A methionine in one of the target's helices, next to a glycine that leaves the backbone accessible, marks the site studied here. The target is large ribosomal subunit protein uL13 from the Parcubacteria group, and the binder is a helical minibinder of 90 residues. All structures and binding outcomes described here are computed, and none is measured.

Target sequence: MKNETKKEVIRIDAKNKTLGRLATEIALVLQGKNRPDYAPNKEPNNVVIISNAKRMKITGNKMEDKTYFRHSGYIGNDKHIPMSKIFEKNPGDILRYAVNGMLPKNRLRAKHMKRLKFD

Starting design: PEFEELLANYSEDVAPRIRTLMLIAVHDLDASGEQQDRIMEKFIEALRAGKVSRDEMRELLREIYADMGEELTPEEMEPLNMVIDNLDNQ

Computed backbone of the complex, before any changes:
């Protein structure tokens, strides 16, 4: 069932959520699979805004608050970023990579990723 | 940079999924620099061997988690399976 209101804003708080579960949730919402009017070729009219990305939870039996920014290195001028440097980037970039890998390969994937925002 | 070079040999469907699996594992295990290198090496070996099927990736992830002293919980497996299930016939 589609909402009559355009541009549904969906806010997801990343605090204490694992990367995998958070990315799964984001991918499902971006695709509109959480709604009864889901269609594979239909671009949902929503925006997903993520807060507290620095506070993502580490799973397992470990109860530590961890961030990806142990040391904020200079990243903006690198044209080629090795995978080891991805772990030093902001959590938004890490989430974008994770969500992109969960979305089906189709023309809507890029459009879905454009509706993912970070505050 | 060897991980990304090897991924470049895979399709735009498979490569992002392998990257996502690697990122989830590193994050779930709270991997240090040395532990990150070990995880990366296991993925690199799999990529060089072309071992990127559903079963091969599940086995790789079980091996990675066991090496870090962890068992994959159903909670941890759910996101991994979401990614892995899309690897079939790709």
């Amino acid at each position: 069932m589609k909402n009559e209101t355009k541009k549904e804003v969906i806010r997801i708080d990343a605090k204490n959520k694992t990367l995998g579960r958070l990315a799964t949730e984001i991918a499902l919402v971006l695709q509109g699979k959480n709604r009864p009017d889901y269609a594979p070729n239909k671009e949902p009219n929503n925006v997903v805004i993520i807060s507290n990305a620095k506070r993502m939870k580490i799973t397992g039996n470990k109860m530590e608050d961890k961030t990806y920014f142990r040391h904020s290195g200079y990243i903006g001028n690198d044209k080629h970023i090795p995978m080891s440097k991805i772990f030093e980037k902001n959590p938004g970039d890490i989430l974008r990579y994770a969500v992109n890998g969960m979305l089906p390969k189709n023309r809507l994937r890029a459009k879905h990723m454009k509706r993912l925002k970070f505050d | 940079p060897e991980f990304e070079e090897l991924l470049a040999n895979y399709s735009e469907d498979v490569a992002p999924r392998i990257r996502t699996l690697m990122l989830i594992a590193v994050h779930d295990l709270d991997a240090s620099g040395e532990q990150q290198d070990r995880i990366m090496e296991k993925f690199i070996e799999a990529l060089r061997a072309g071992k990127v099927s559903r079963d091969e990736m599940r086995e790789l992830l079980r091996e990675i988690y066991a090496d870090m002293g962890e068992e994959l919980t159903p909670e941890e497996m759910e996101p991994l399976n979401m990614v892995i299930d899309n690897l079939d016939n790709q």

The binder initially meets the site mainly through helix 2, which runs past target F87, Y97 and G101, and helix 5, which lies against target G20, T24 and M102.

Trial 1 changes P to S at position 1, a loop residue with no stable target contact. The substitution is flagged as probably tighter in predicted binding than the starting design, and the variant becomes the running best. The serine makes no stable contact either, but the binder repositions, its R19 gaining a hydrogen bond to target Y97 and its E75 losing a salt bridge to target R21. Any benefit appears indirect.

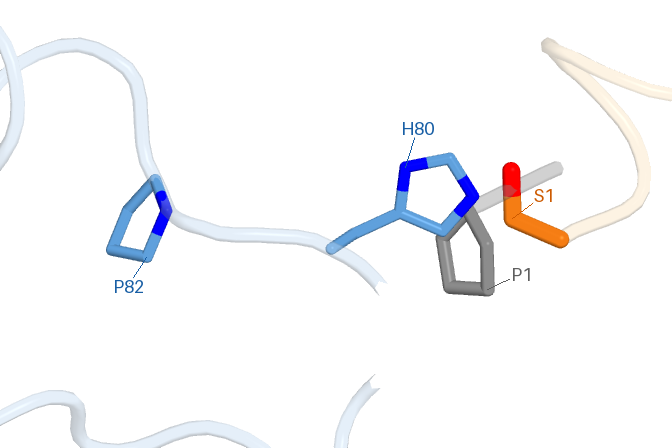
P to S at position 1 with target H80 and P82, showing the old side chain in gray, the new one in orange and target residues in blue. Throughout, dashed lines are the polar contacts of just the one model drawn; the discussion ignores those that don't recur across predictions.

Trial 2 changes L to I at position 23, where the helix 2 leucine rests against target L19 and M83. After this substitution, the modelled binder holds the target more loosely than the running best does. The isoleucine touches target M83, F87 and Y97 but not L19. Branching close to the backbone may fit this hydrophobic patch less well.

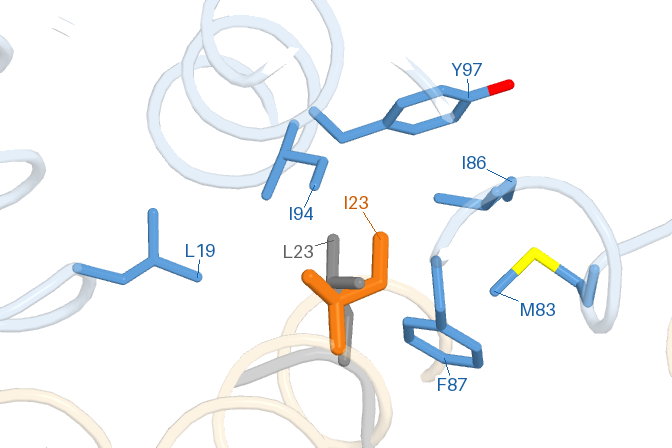
L to I at position 23, with target L19, M83, F87 and Y97.

Trial 3 changes G to N at position 33, a helix 3 residue without a lasting target contact. For this substitution, the model expects binding to fall. The asparagine hydrogen bonds to the backbone of target K66, but the binder moves and its R19 loses the bond to target Y97. The new bond may not repay the rearrangement.

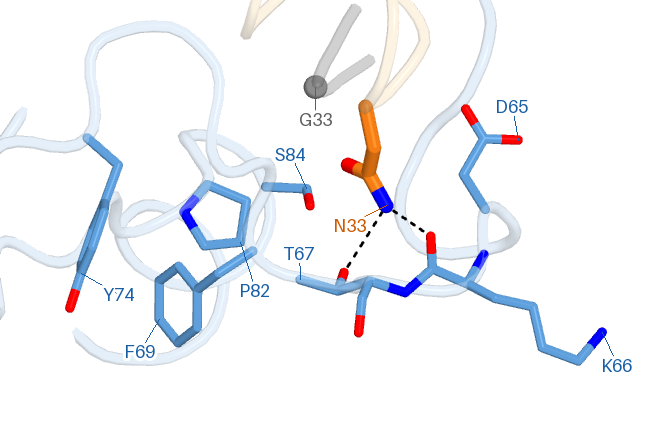
G to N at position 33, with target D65, K66 and T67.

Trial 4 changes P to K at position 79, where the helix 5 proline sits against target G20 and R21. The variant's predicted affinity is seemingly far lower than that of the running best. No reliable bound arrangement emerges, so the new contacts are unknown. A long side chain plausibly cannot replace a compact ring so close to the target backbone.

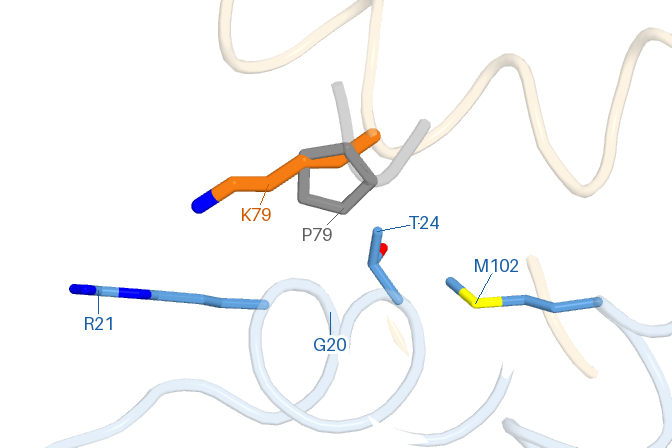
P to K at position 79, with target G20, R21 and T24.

Trial 5 changes V to I at position 83, where the helix 5 valine touches target G101 and M102. It seems from the prediction that this variant binds far less strongly than the running best. The isoleucine keeps only M102, and binder R17 loses its hydrogen bond to the backbone of target L103. The space may be too snug for an extra carbon.

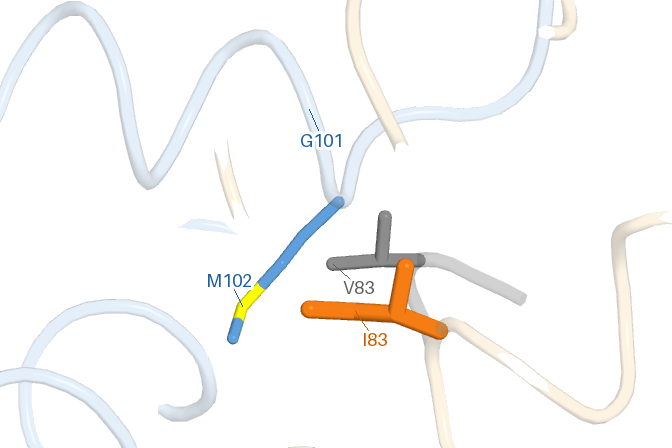
V to I at position 83, with target G101 and M102.

Trial 6 changes P to K at position 16, where the helix 2 proline only grazes target Y97. The model flags this substitution as probably tighter than the running best, and it is carried forward alongside S1. The lysine reaches target N100 and G101, and binder R17 also settles against G101. Longer reach may explain the gain, as may removing a proline from a helix.

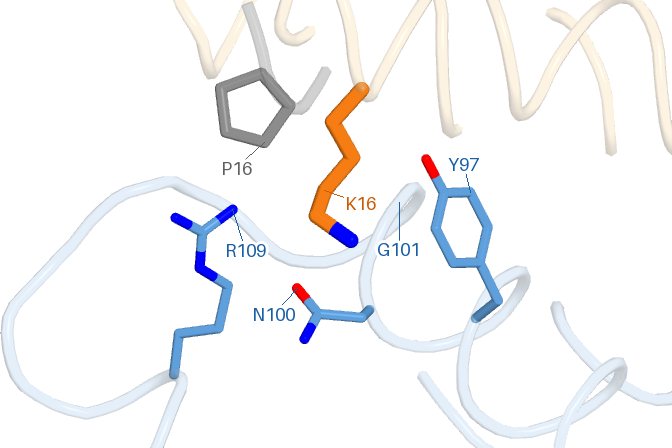
P to K at position 16, with target Y97, N100 and G101.

Trial 7 changes N to I at position 86, where the helix 5 asparagine hydrogen bonds to the backbone of target M102. After this substitution, the binder is predicted to hold on far more loosely than the running best does. The isoleucine touches target M102, L103 and P104, but its side chain cannot form that bond. Nonpolar contact apparently does not compensate for leaving a backbone group without its partner.

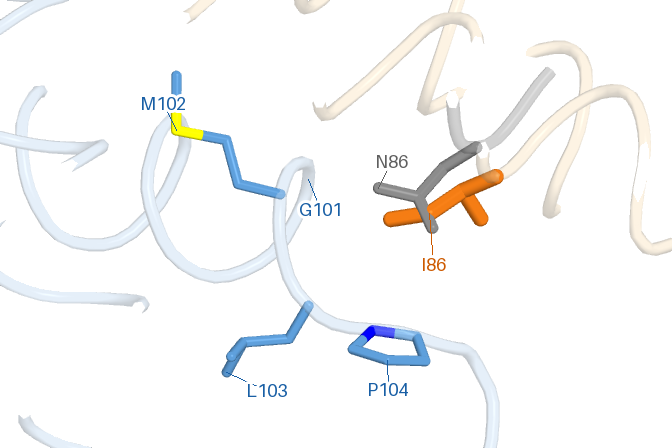
N to I at position 86, with target M102, L103 and P104.

Trial 8 changes M to K at position 82, where the helix 5 methionine spans target T24, A27, L28 and M102. Here the model expects binding to fall. The lysine retains T24 and M102 but loses the other two, probably because its charged tip suits this largely nonpolar surface poorly.

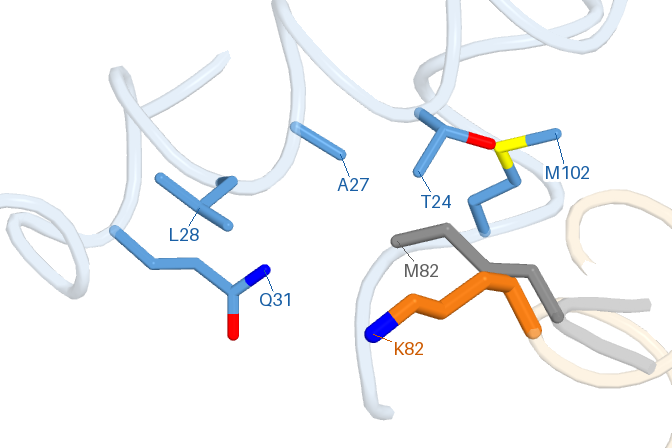
M to K at position 82, with target T24, A27, L28 and M102.

Trial 9 changes M to Y at position 82, replacing the same methionine on the same patch. Computed affinity is seemingly lower than that of the running best. The tyrosine touches target T24, L28 and M102 but misses A27. A rigid ring with a polar tip may follow this surface less closely than a flexible, nonpolar chain.

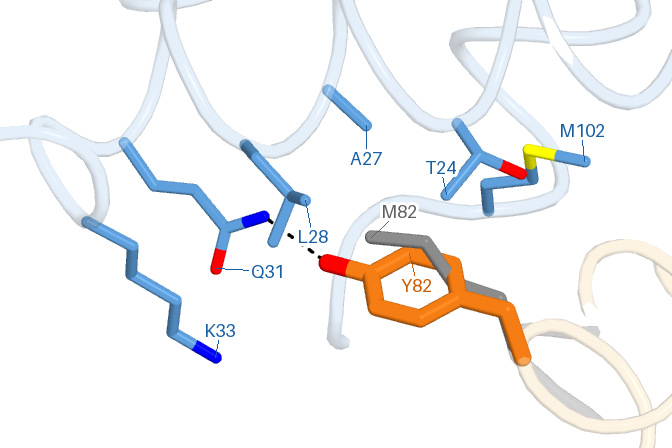
M to Y at position 82, with target T24, A27, L28 and M102.

Trial 10 changes H to F at position 27, where the helix 2 histidine contacts target L19, I58 and F87. It seems that the modelled variant binds about as strongly as the running best, and the histidine stays. The phenylalanine adds target M83 and I94 to those contacts, while binder L23 loses target F87. The pocket appears to accept either ring, with local gains offset elsewhere.

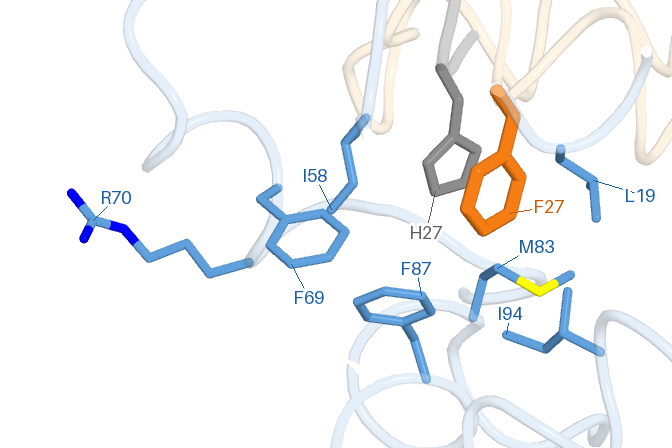
H to F at position 27, with target L19, I58, M83, F87 and I94.

Trial 11 changes M to E at position 82, again removing the methionine that covers target T24, A27, L28 and M102. The prediction flags it as probably looser than the running best. Like lysine, the glutamate loses A27 and L28. Since opposite charges fare alike, the likely cost is lost hydrophobic packing.

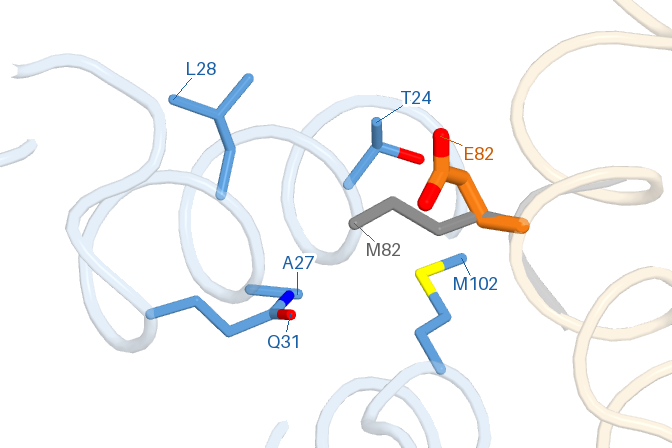
M to E at position 82, with target T24, A27, L28 and M102.

Trial 12 changes P to Q at position 79, the proline lying against target G20 and R21. After this substitution, the binder's expected hold on the target is far looser than that of the running best. As with lysine, the binder cannot be placed with confidence. Glutamine is neutral, which suggests that the loss of proline's compact, rigid shape matters more than charge.

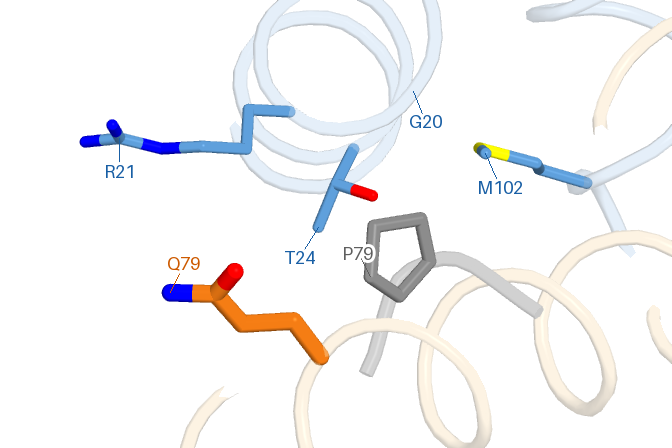
P to Q at position 79, overlaid on the earlier design's pose, with target G20, R21 and T24.

Trial 13 changes I to M at position 24, where the helix 2 isoleucine lightly brushes target L19, G20 and M102. For this substitution, the model expects binding to fall sharply. The methionine makes the same faint contacts, so these do not explain the result. Binder K16, R17 and T20 all stop packing against target G101, hinting that the isoleucine helps seat the helix.

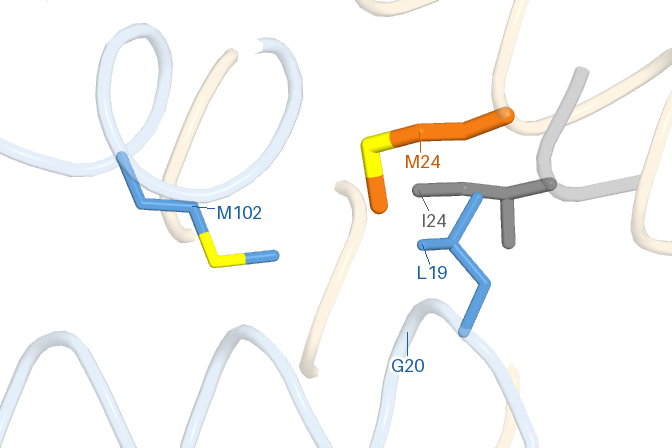
I to M at position 24, with target L19, G20 and M102.

Trial 14 changes V to N at position 83, where the valine now contacts only target M102. Predicted affinity is seemingly far below that of the running best. The asparagine exchanges that contact for a hydrogen bond to the backbone of target G101, while the binder stays in place. A polar amide is probably a poor replacement for a small, close-fitting hydrophobic group.

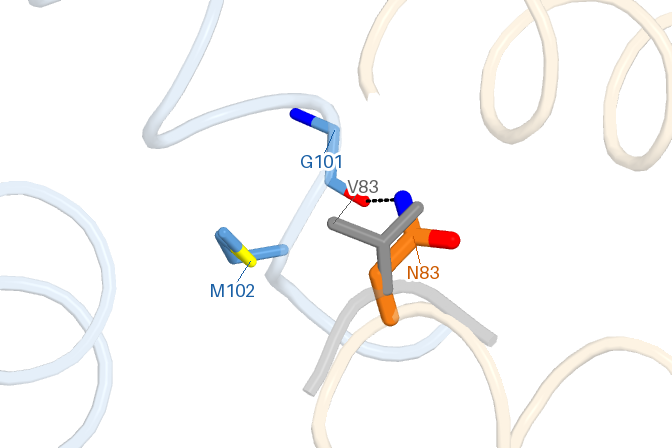
V to N at position 83, with target G101 and M102.

Trial 15 changes V to L at position 83, the same valine beside target M102. It seems from the model that the variant binds far less strongly than the running best. The leucine touches target G101 and M102, but the binder is displaced and its R17 loses the bond to target L103, as happens with isoleucine. This position evidently depends on size as well as hydrophobicity.

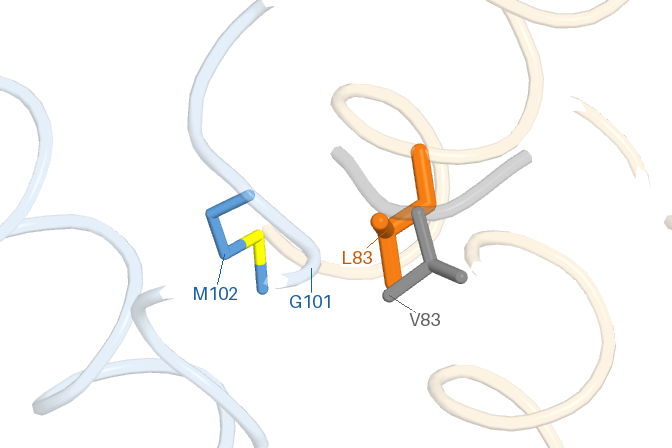
V to L at position 83, with target G101 and M102.

Trial 16 changes T to N at position 20, where the helix 2 threonine nestles against target A98 and G101. After this substitution, the modelled binder holds on more loosely than the running best does. The asparagine touches A98 and hydrogen bonds to its backbone, but binder positions 16, 17 and 20 lose their packing against target G101. The shorter threonine probably allows a closer approach.

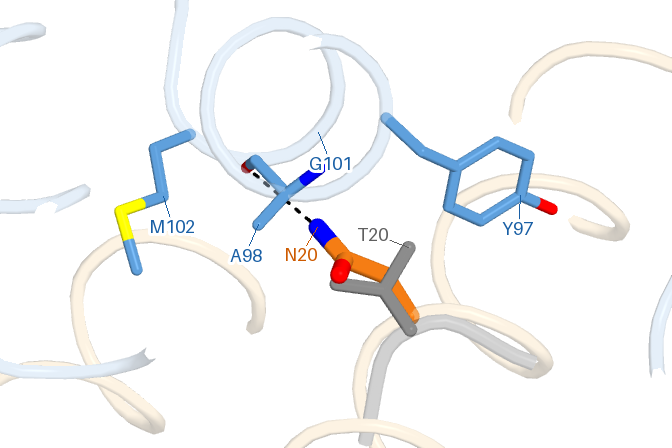
T to N at position 20, with target Y97, A98 and G101.

Trial 17 changes H to K at position 27, the histidine set among target L19, I58 and F87. The model expects binding to fall steeply. It finds no dependable placement from which to read new contacts. Given that phenylalanine is tolerated, the likely problem is trading a ring for a charged chain in a hydrophobic pocket.

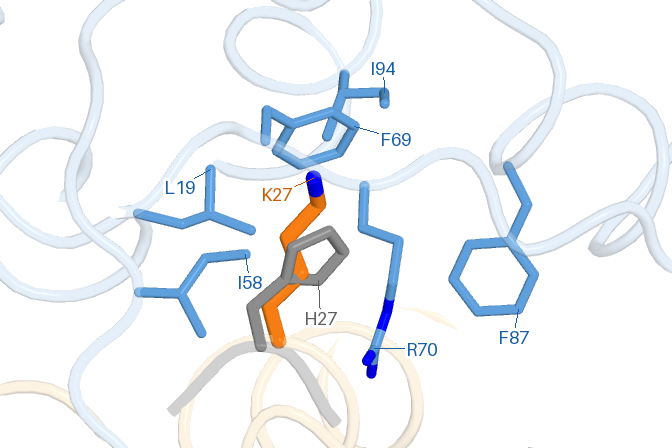
H to K at position 27, overlaid on the earlier design's pose, with target L19, I58 and F87.

Trial 18 changes E to Y at position 70, a loop glutamate that forms a salt bridge with target K62. Computed affinity is seemingly about the same as that of the running best, which is retained. The tyrosine has no persistent target contact, although binder V26, D30 and E78 gain contacts elsewhere. The salt bridge may contribute little, or those gains may balance its loss.

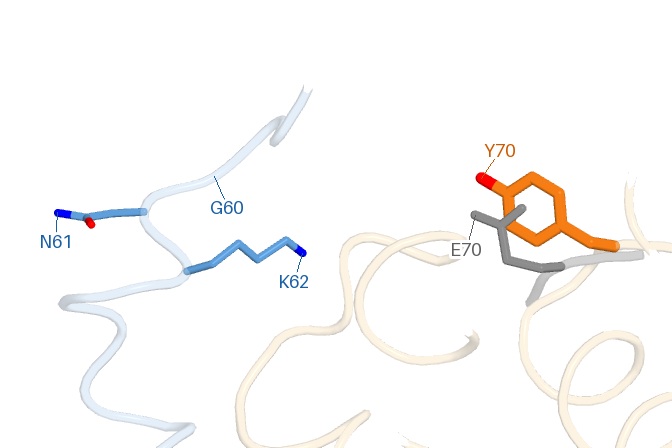
E to Y at position 70, with target G60, N61 and K62.

Trial 19 changes E to K at position 71, a loop residue with no stable target contact. It seems that the modelled variant binds more strongly than the running best, and the substitution is kept. The lysine also lacks a stable contact, but binder R19 gains a hydrogen bond to the backbone of target I81 and a contact with target I86, and binder V26 meets target Y68. The effect is presumably indirect, and the contacts do not show how the charge reversal produces it.

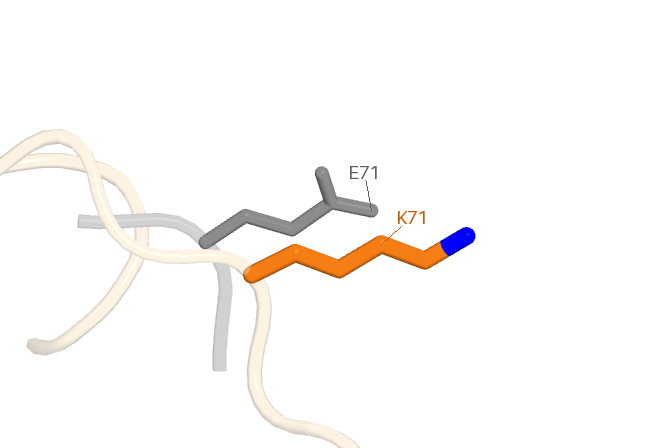
E to K at position 71, with no target residue near enough to be drawn.

The best design overall combines P to S at position 1, P to K at position 16 and E to K at position 71. Its predicted binding is far stronger than that of the starting design, and its interface is modelled with confidence.

Final design: SEFEELLANYSEDVAKRIRTLMLIAVHDLDASGEQQDRIMEKFIEALRAGKVSRDEMRELLREIYADMGEKLTPEEMEPLNMVIDNLDNQ

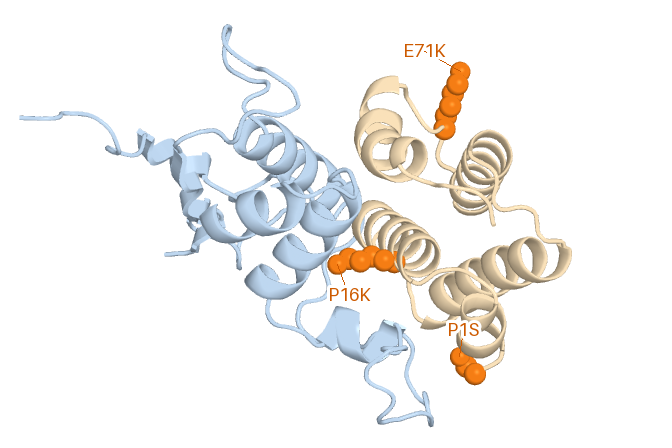
The whole final complex, with the target in pale blue, the binder in pale orange and side chains that differ from the start as orange spheres.

The predictions favor a binder whose helices 2 and 5 fit closely around target G101 and M102. On binder helix 5, they favor a compact proline at 79, a flexible, nonpolar methionine at 82, a small valine at 83 and an asparagine at 86 that bonds to the target backbone. On helix 2, they favor lysine over proline at 16, a short threonine at 20, leucine at 23, isoleucine at 24 and a ring, histidine or phenylalanine, at 27. Binder R17, never itself substituted, supplies further hydrogen bonds to the backbone of target G101 and L103. Positions without direct contact, such as 1 and 71, can also improve predicted binding.

The predictions disfavor charge at binder positions 27 and 82, extra bulk or polarity at 83, long polar chains at 79 and loss of the backbone hydrogen bond at 86. Even conservative hydrophobic substitutions at 23, 24 and 83 lower expected binding, and a new hydrogen bond offers no predicted gain where it comes at the expense of existing packing.